Mutating a nanobody against a helix-turn-helix regulator

A glycine within a helix is the most distinctive residue of this site: with no side chain, it leaves the backbone open among lysine, arginine and leucine neighbours. It belongs to a helix-turn-helix transcriptional regulator from Actinomycetes, and the sequence used here may be just one domain of that protein.

Target: MTLMDTMTRPTLTRRERVVLARLDEEVTLEEIARELYVTRNTVKSQVRSVYRKLGISSRAEAVRAAKGLDLR

Starting nanobody (VHH): QVQLQESGGGLVQAGGSLRLSCAASEHLAFVNSLGWFRQAPGKEREFVAAIRLSDDSTYYADSVKGRFTISRDNAKRTQYLQMSSLKPEDTAVYYCAASLKRGITTDPSYYLYWGQGTQVTVSS

Modelled complex:
Amino acid sequence: MTLMDTMTRPTLTRRERVVLARLDEEVTLEEIARELYVTRNTVKSQVRSVYRKLGISSRAEAVRAAKGLDLR
Amino acid sequence: QVQLQESGGGLVQAGGSLRLSCAASEHLAFVNSLGWFRQAPGKEREFVAAIRLSDDSTYYADSVKGRFTISRDNAKRTQYLQMSSLKPEDTAVYYCAASLKRGITTDPSYYLYWGQGTQVTVSS
């Protein structure tokens, strides 16, 4: 891999990182939406995008991903 | 979904060798390091070895240094753990894992993707 290849690899957007940082086993999408001043549908779309980009399917996996990315 | 699958485990006599393989179901675009952990009956899962994908630098637990070698083949999306001079205390279920963390870590809580494990039994 070249330096340019590493610079172009997929990343999470700022909003995706913010949403991912707030996910845990108990929080609802409505609670996250309220904290971020966006709609629940916006949060749901962001969660779906994060899950797709990371290849995950559960809240437990999302929590581990956030820890690995130093978002917590 | 990303899936990891270990192979190559089995029964071996003390002093023997085994090579474990770990294949990924797809390209690991966000992954920065690969590792191996093991868990013996009644013990906690412990770190064995890791390799950083950016430069292939490696790190080993003290208990396996000089005996185990981690490597990878990016084209095959496979990592390997070459185990030599095996001892009965190396008996465990071995797990491959992958981390999004930029640096190597020995803490299993930083590893996102995990295999199901392969048994290694070293007889005396």
């Amino acid at each position: 891999m070249t330096l340019m290849d590493t610079m172009t690899r997929p990343t999470l957007t700022r909003r995706e990182r913010v949403v991912l940082a707030r996910l845990d086993e108990e929080v609802t999408l409505e609670e996250i939406a309220r904290e971020l001043y966006v709609t629940r549908n916006t949060v749901k779309s962001q969660v779906r995008s994060v899950y797709r980009k990371l290849g995950i399917s559960s809240r437990a996996e999302a929590v581990r991903a956030a820890k690995g990315l130093d978002l917590r | 979904q990303v899936q990891l699958q270990e192979s190559g485990g089995g029964l071996v006599q003390a002093g023997g060798s085994l090579r474990l393989s770990c294949a990924a179901s797809e390209h690991l675009a966000f992954v920065n390091s690969l590792g191996w952990f093991r868990q013996a009956p009644g013990k906690e899962r412990e770190f064995v070895a890791a390799i950083r994908l950016s430069d292939d630098s490696t790190y080993y637990a003290d208990s396996v240094k000089g005996r185990f070698t981690i490597s990878r083949d990016n084209a095959k999306r496979t990592q390997y753990l070459q185990m030599s001079s095996l001892k009965p205390e190396d008996t465990a279920v071995y797990y491959c894992a992958a981390s999004l963390k930029r640096g190597i870590t020995t803490d299993p809580s930083y590893y996102l993707y995990w295999g199901q494990g392969t048994q290694v039994t070293v007889s005396s």

Every structure and binding effect below is a computer prediction, not a measurement. Numbering runs sequentially along each chain and follows no antibody scheme. Mutations are always in the nanobody, and each candidate is made from, and compared with, the best so far, called the working design. At first that is the starting nanobody, which cannot be placed reliably on the target.

1. K101→S, Y111→T and Y113→M together give a candidate that is expected to be a weaker binder. They remove a positive charge and two aromatic rings from CDR3. Neither version has a dependable position on the target, so contacts cannot explain the drop. The working design stays as it is.

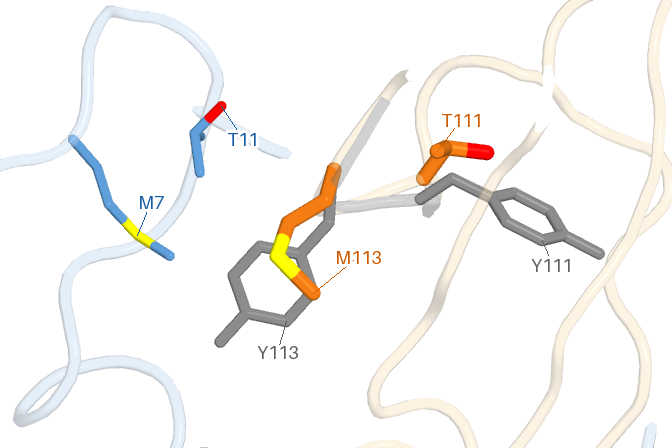
Y113→M and Y111→T near target M7 and T11, with the earlier binder overlaid on the new pose, old side chains gray, new ones orange and target residues blue. Dashes in these pictures mark polar contacts in a single prediction; the description keeps to bonds found in a majority of the models.

2. With F30→T in CDR1 and K101→L in CDR3, a weaker binder is expected. A large hydrophobic ring becomes small and polar, while a charged side chain becomes greasy. The placement remains uncertain, so neither mutation can be singled out, and both are dropped.

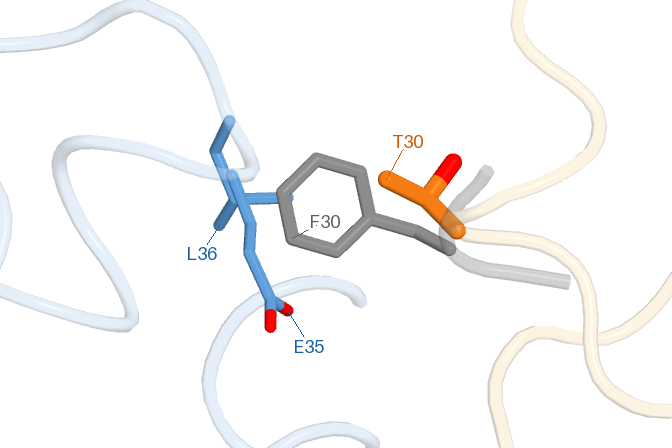
F30→T near target E35 and L36, with the earlier binder overlaid on the new pose.

3. Pairing K101→D with Y110→L is expected to make a weaker binder. One reverses a CDR3 charge and the other trades a ring for a branched chain, with no trustworthy contacts to compare. Every candidate so far has replaced K101, but always alongside other mutations, so its own role is unresolved. The starting sequence stands.

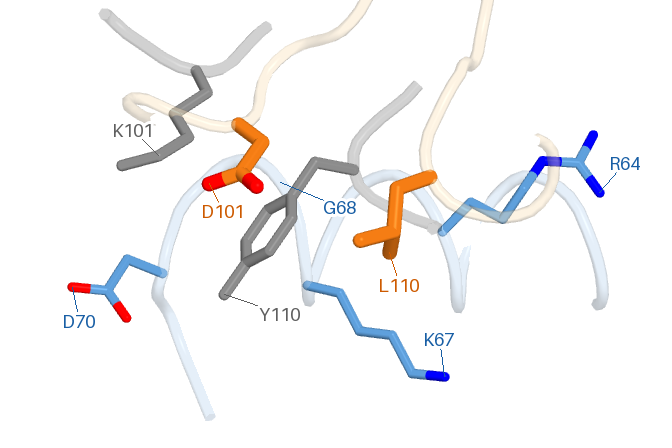
Y110→L and K101→D with target R64, K67, G68 and D70.

4. The candidate carrying V31→L, S109→T and Y110→F is expected to be a weaker binder. These are conservative swaps: a slightly longer chain in CDR1, and an added methyl and a lost hydroxyl in CDR3. No clear binding mode emerges to explain the result, and none is kept.

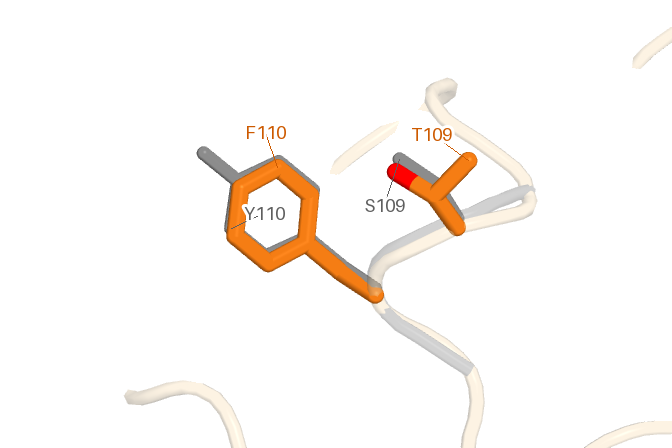
Y110→F and S109→T, with the earlier binder overlaid on the new pose and no target residue close enough to draw.

5. A29→Y, alone in CDR1, is expected to give a stronger binder. The nanobody now takes a defined position, with Y29 lying against target R9 and P10 in a loop near the N-terminus. A tyrosine ring offers a broad face to proline and to the long arginine side chain, which alanine's methyl cannot, and this plausibly anchors CDR1. The candidate becomes the working design.

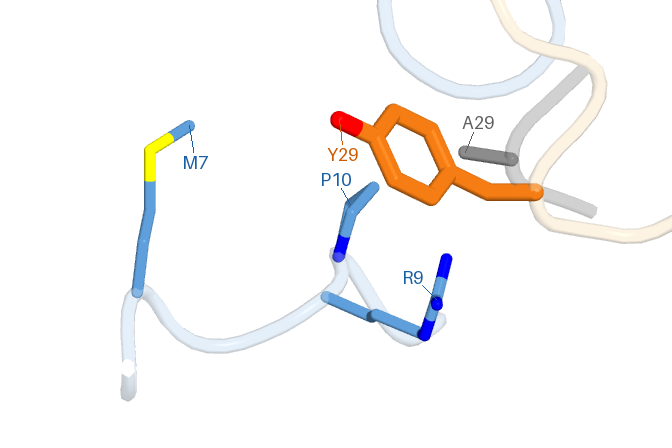
A29→Y with target M7, R9 and P10.

6. Next is L100→P in CDR3, and the expectation is a weaker binder. L100 rests on target A65, G68 and L69, a nonpolar patch on a helix, whereas the proline version cannot be placed with confidence. Proline has less reach and restricts the backbone, and either could disturb the fit in this version of the loop. The working design keeps L100.

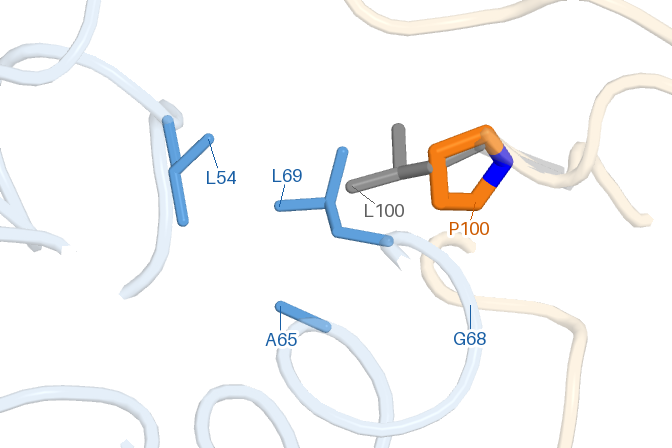
L100→P with target L54, A65, G68 and L69.

7. Y110→E is expected to leave the nanobody a weaker binder. The CDR3 tyrosine leans on target K67, so an acid might seem a natural partner, but the glutamate ends up near the like charge of target D70. The nanobody shifts, its K101 gaining a salt bridge to D70 and its Q1 losing a hydrogen bond to target S57. Repulsion and the missing ring probably outweigh the new ion pair, and Y110 stays.

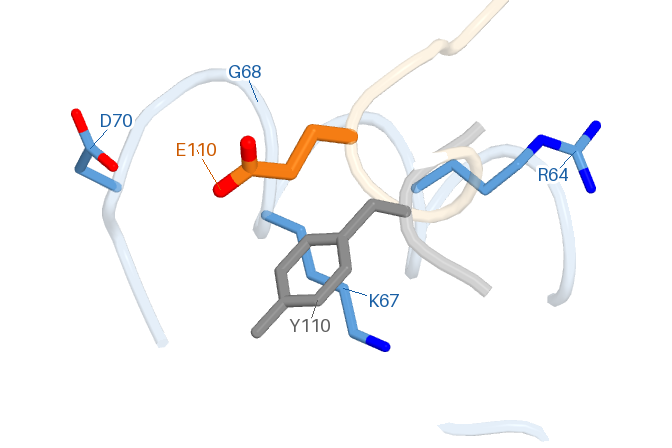
Y110→E with target R64, K67, G68 and D70.

8. Combining F30→Y, L100→F and L112→S yields what is expected to be a much weaker binder. In the working design, F30 nestles among target P10, T11, L12, K53 and L54, L100 covers the patch around target G68, and L112 touches target I56, E61 and A65. The candidate has no reliable placement. An added hydroxyl, extra bulk or lost hydrophobic surface could each be responsible, and all are discarded.

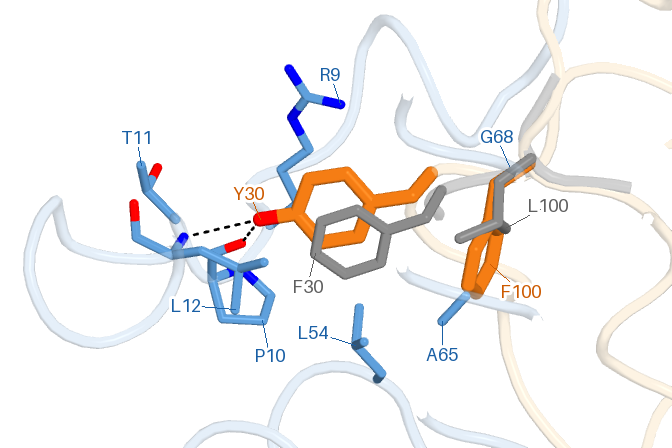
F30→Y and L100→F with target R9, P10, T11, L12, L54, A65 and G68.

9. For L100→P together with S109→Q, a much weaker binder is expected. Beforehand, L100 sits on the target helix and S109 hydrogen-bonds to target K67; afterwards the complex is too uncertain to read. The drop is larger than with proline alone, hinting that glutamine adds a cost in this setting. Neither is carried forward.

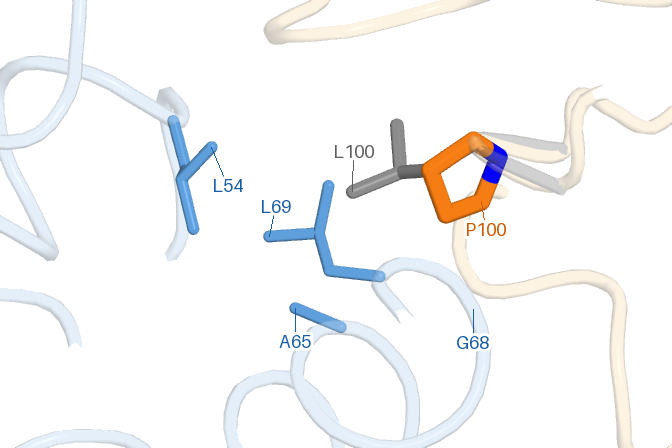
L100→P with target L54, A65, G68 and L69, the candidate overlaid on the earlier design's pose.

10. L100→P, G103→E and Y111→W make a candidate that is expected to be a stronger binder. P100 keeps contact with target G68 and L69 but not A65. Where Y111 only grazes target R64, W111 forms a hydrogen bond to it through its backbone, while position 103 makes no lasting contact before or after. Nanobody K101 now lies against target G68, bonds to it backbone to backbone and forms a salt bridge with target D70, though L112 loses target I56. Since proline alone is unfavorable, its companions probably help CDR3 settle differently, but the credit cannot be divided. All three enter the working design.

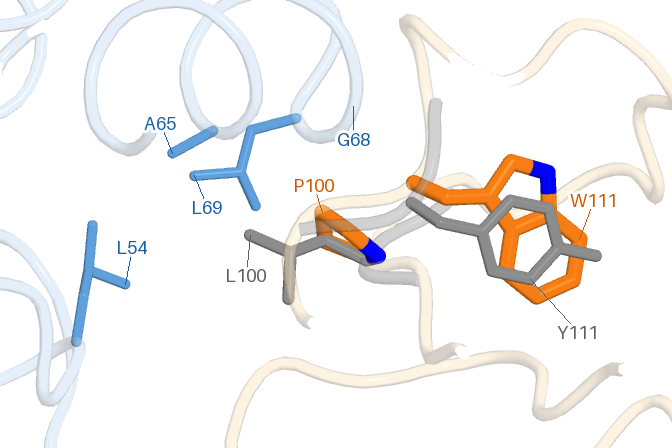
L100→P and Y111→W with target L54, A65, G68 and L69.

11. A much weaker binder is expected from Y29→G plus P100→D. The old residues touch target R9 and P10, and G68 and L69, respectively, and without them the placement becomes unreliable. Glycine offers no side chain and aspartate brings charge to a nonpolar patch, so either could account for the loss. The working design is unchanged.

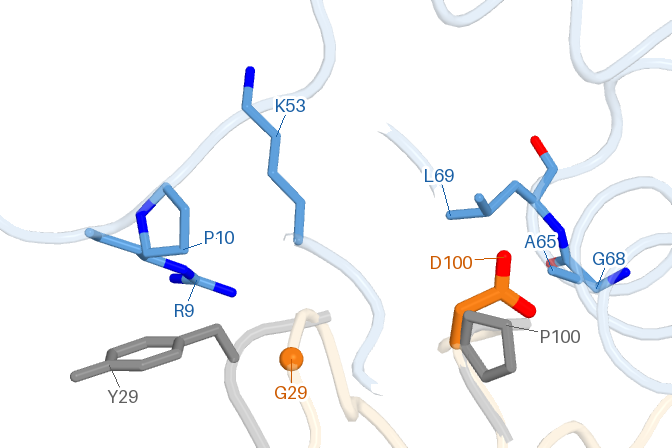
P100→D and Y29→G with target R9, P10, K53, A65, G68 and L69, the candidate overlaid on the earlier design's pose.

12. The combination of Y29→A, P100→E and L112→I is expected to be a much weaker binder. It removes the ring beside target R9 and P10, puts an acid at the position facing target G68 and L69, and reshapes a leucine that contacts target E61, R64 and A65. No dependable pose remains. Undoing the tyrosine from candidate 5 is a likely contributor, though the effects are not separated, and the set is dropped.

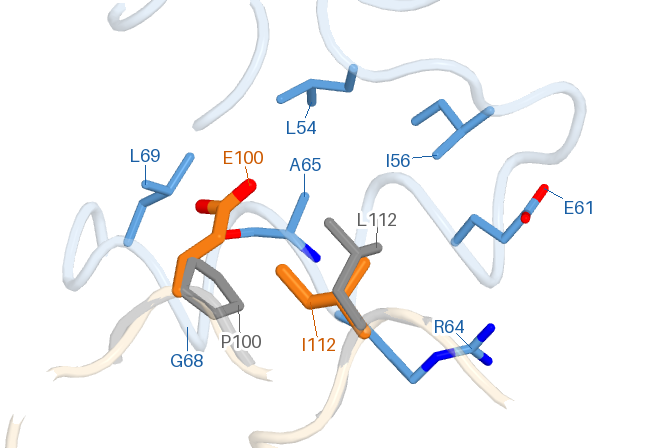
P100→E and L112→I with target L54, I56, E61, R64, A65, G68 and L69, the candidate overlaid on the earlier design's pose.

13. With S109→Q alone, the nanobody is expected to bind about as well as before. Glutamine, like serine, both touches target K67 and hydrogen-bonds to it, so the longer polar side chain seems to do the same job. Any cost it has in candidate 9 apparently depends on the surrounding loop. With nothing gained, the working design keeps S109.

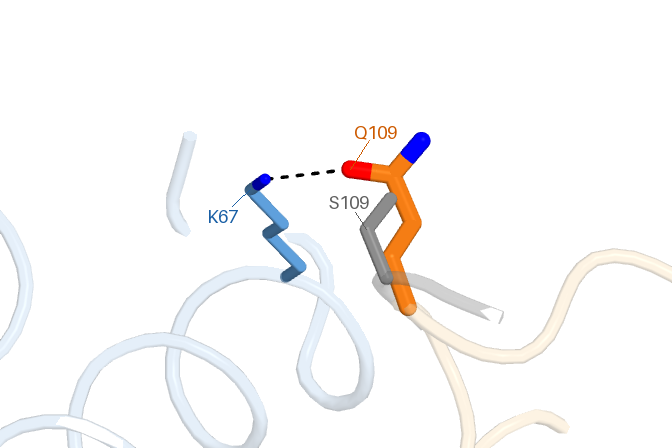
S109→Q with target K67.

14. W111→Y, L112→F and Y113→F, consecutive in CDR3, are expected to produce a much weaker binder. In the working design, the backbones of 111 and 112 hydrogen-bond to target R64, L112 touches target E61 and A65, and Y113 hydrogen-bonds to the backbone of target L54. The candidate cannot be positioned reliably. Phenylalanine may crowd position 112 and lacks a hydroxyl at 113, but no single cause is isolated, and none of the mutations is kept.

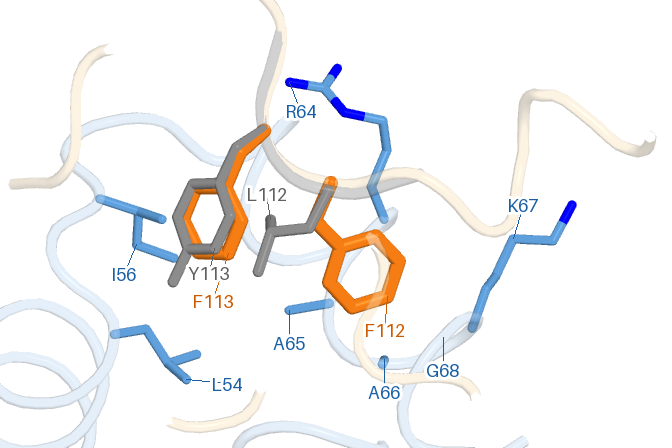
L112→F and Y113→F with target L54, I56, R64, A65, K67 and G68, the candidate overlaid on the earlier design's pose.

15. On its own, Y29→D is expected to make a much weaker binder. Aspartate could in principle pair with target R9, yet replacing the ring that covers R9 and P10 leaves no well-defined complex. Together with the alanine comparison, this suggests that the position needs a broad contact surface more than a complementary charge. Y29 is retained.

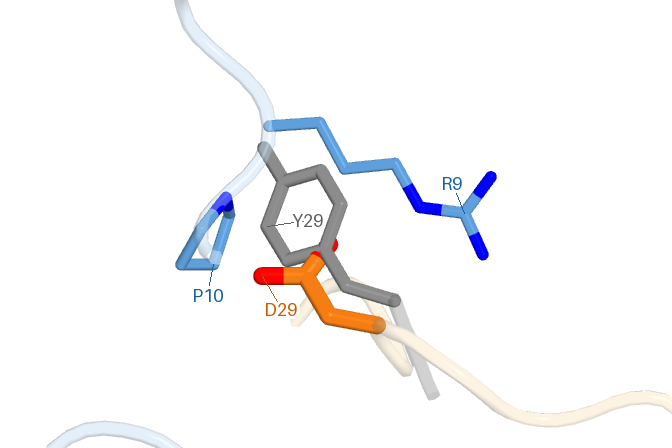
Y29→D with target R9 and P10, the candidate overlaid on the earlier design's pose.

16. After the single mutation Y113→L, the expected result is a much weaker binder. Leucine's side chain cannot reproduce the tyrosine's hydrogen bond to the backbone of target L54, and the placement becomes uncertain. The hydroxyl probably matters, although the ring is lost too. The methionine and phenylalanine tried here in combinations also lack that hydroxyl. The working design keeps Y113.

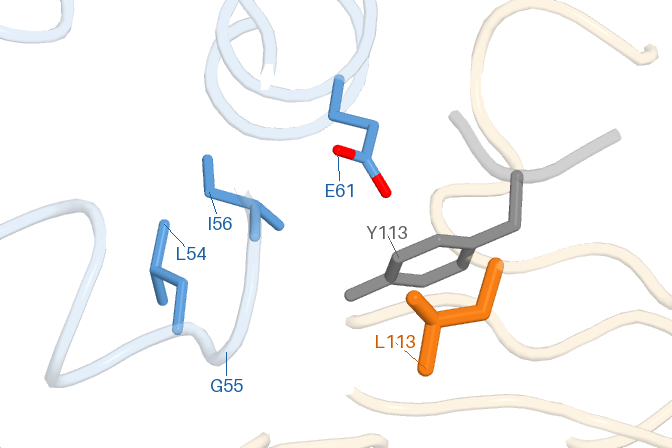
Y113→L with target L54, G55, I56 and E61.

17. Y29→D with Y110→L is expected to be a much weaker binder. The pair removes the rings resting on target R9 and P10 and on target K67, and no credible pose survives. Y29→D is enough for such a drop by itself, so this says little about leucine at 110 except that it provides no rescue. Both tyrosines stay.

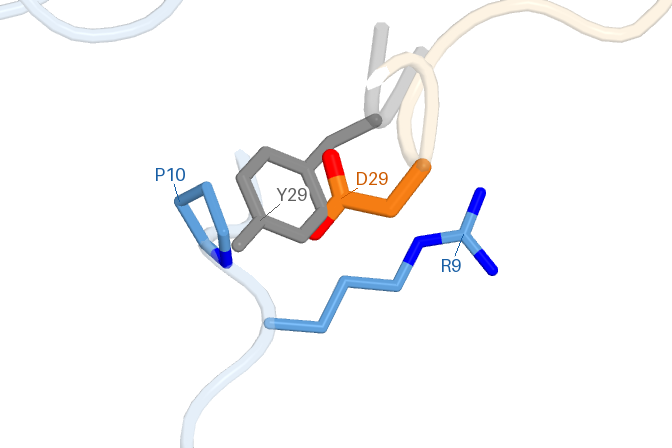
Y29→D with target R9 and P10, the candidate overlaid on the earlier design's pose.

18. R102→E and L112→I, both in CDR3, give a nanobody that is expected to be a stronger binder. Position 102 has no persistent target contact either way. I112 preserves the backbone hydrogen bond to target R64 and the contact with A65 but no longer touches E61, and nanobody K101 loses its backbone bond to target G68. These contacts do not explain the gain. The charge reversal might suit a site rich in lysine and arginine, or isoleucine might steady the loop, but neither is tested alone. Both join the working design.

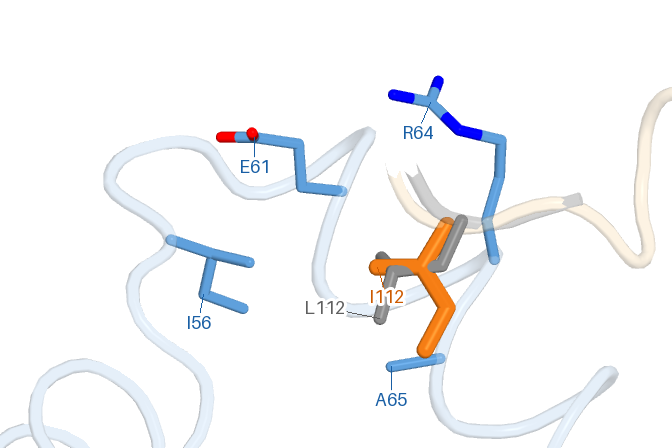
L112→I with target I56, E61, R64 and A65.

That candidate is the best overall, carrying A29→Y, L100→P, R102→E, G103→E, Y111→W and L112→I. It is expected to be a much stronger binder than the starting nanobody, and its modelled interface is well defined.

Final sequence: QVQLQESGGGLVQAGGSLRLSCAASEHLYFVNSLGWFRQAPGKEREFVAAIRLSDDSTYYADSVKGRFTISRDNAKRTQYLQMSSLKPEDTAVYYCAASPKEEITTDPSYWIYWGQGTQVTVSS

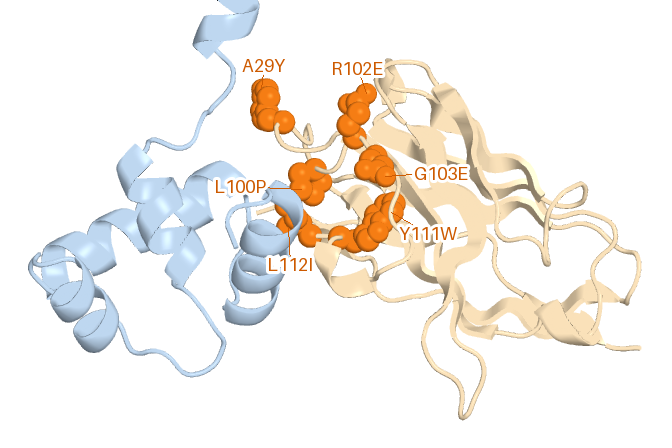
The whole final complex, with the target pale blue, the nanobody pale orange and the side chains that differ from the start as orange spheres.

For this target, the predictions favor aromatic rings in CDR1. Y29 covers target R9 and P10, and F30 fits between the target's P10 to L12 stretch and its K53 and L54. The case for Y29 rests on single mutations, while F30 is only ever changed in combinations. In CDR3, the best-supported requirement is Y113, which hydrogen-bonds to the backbone of target L54.

Along the target helix, the predictions favor a nonpolar residue at nanobody position 100 against G68 and L69, with proline helpful only as part of a set that includes E103 and W111. Nanobody K101 supplies a positive charge for target D70, Y110 lays a ring on target K67 and G68, and serine or glutamine at 109 hydrogen-bonds to K67. W111 and I112 hold target R64 through their backbones, with the isoleucine's branched side chain beside target A65. The framework contributes too, with Q1, V2 and W114 meeting target S57, G55 and R64, respectively.

The clearest things to avoid are a small or acidic residue at 29, leucine in place of Y113, and glutamate at 110, where it approaches target D70. Acids at 100 and phenylalanine or serine at 112 also look unfavorable, though only combinations test them. The acids that the favored design gains sit at 102 and 103, away from steady contact with the target.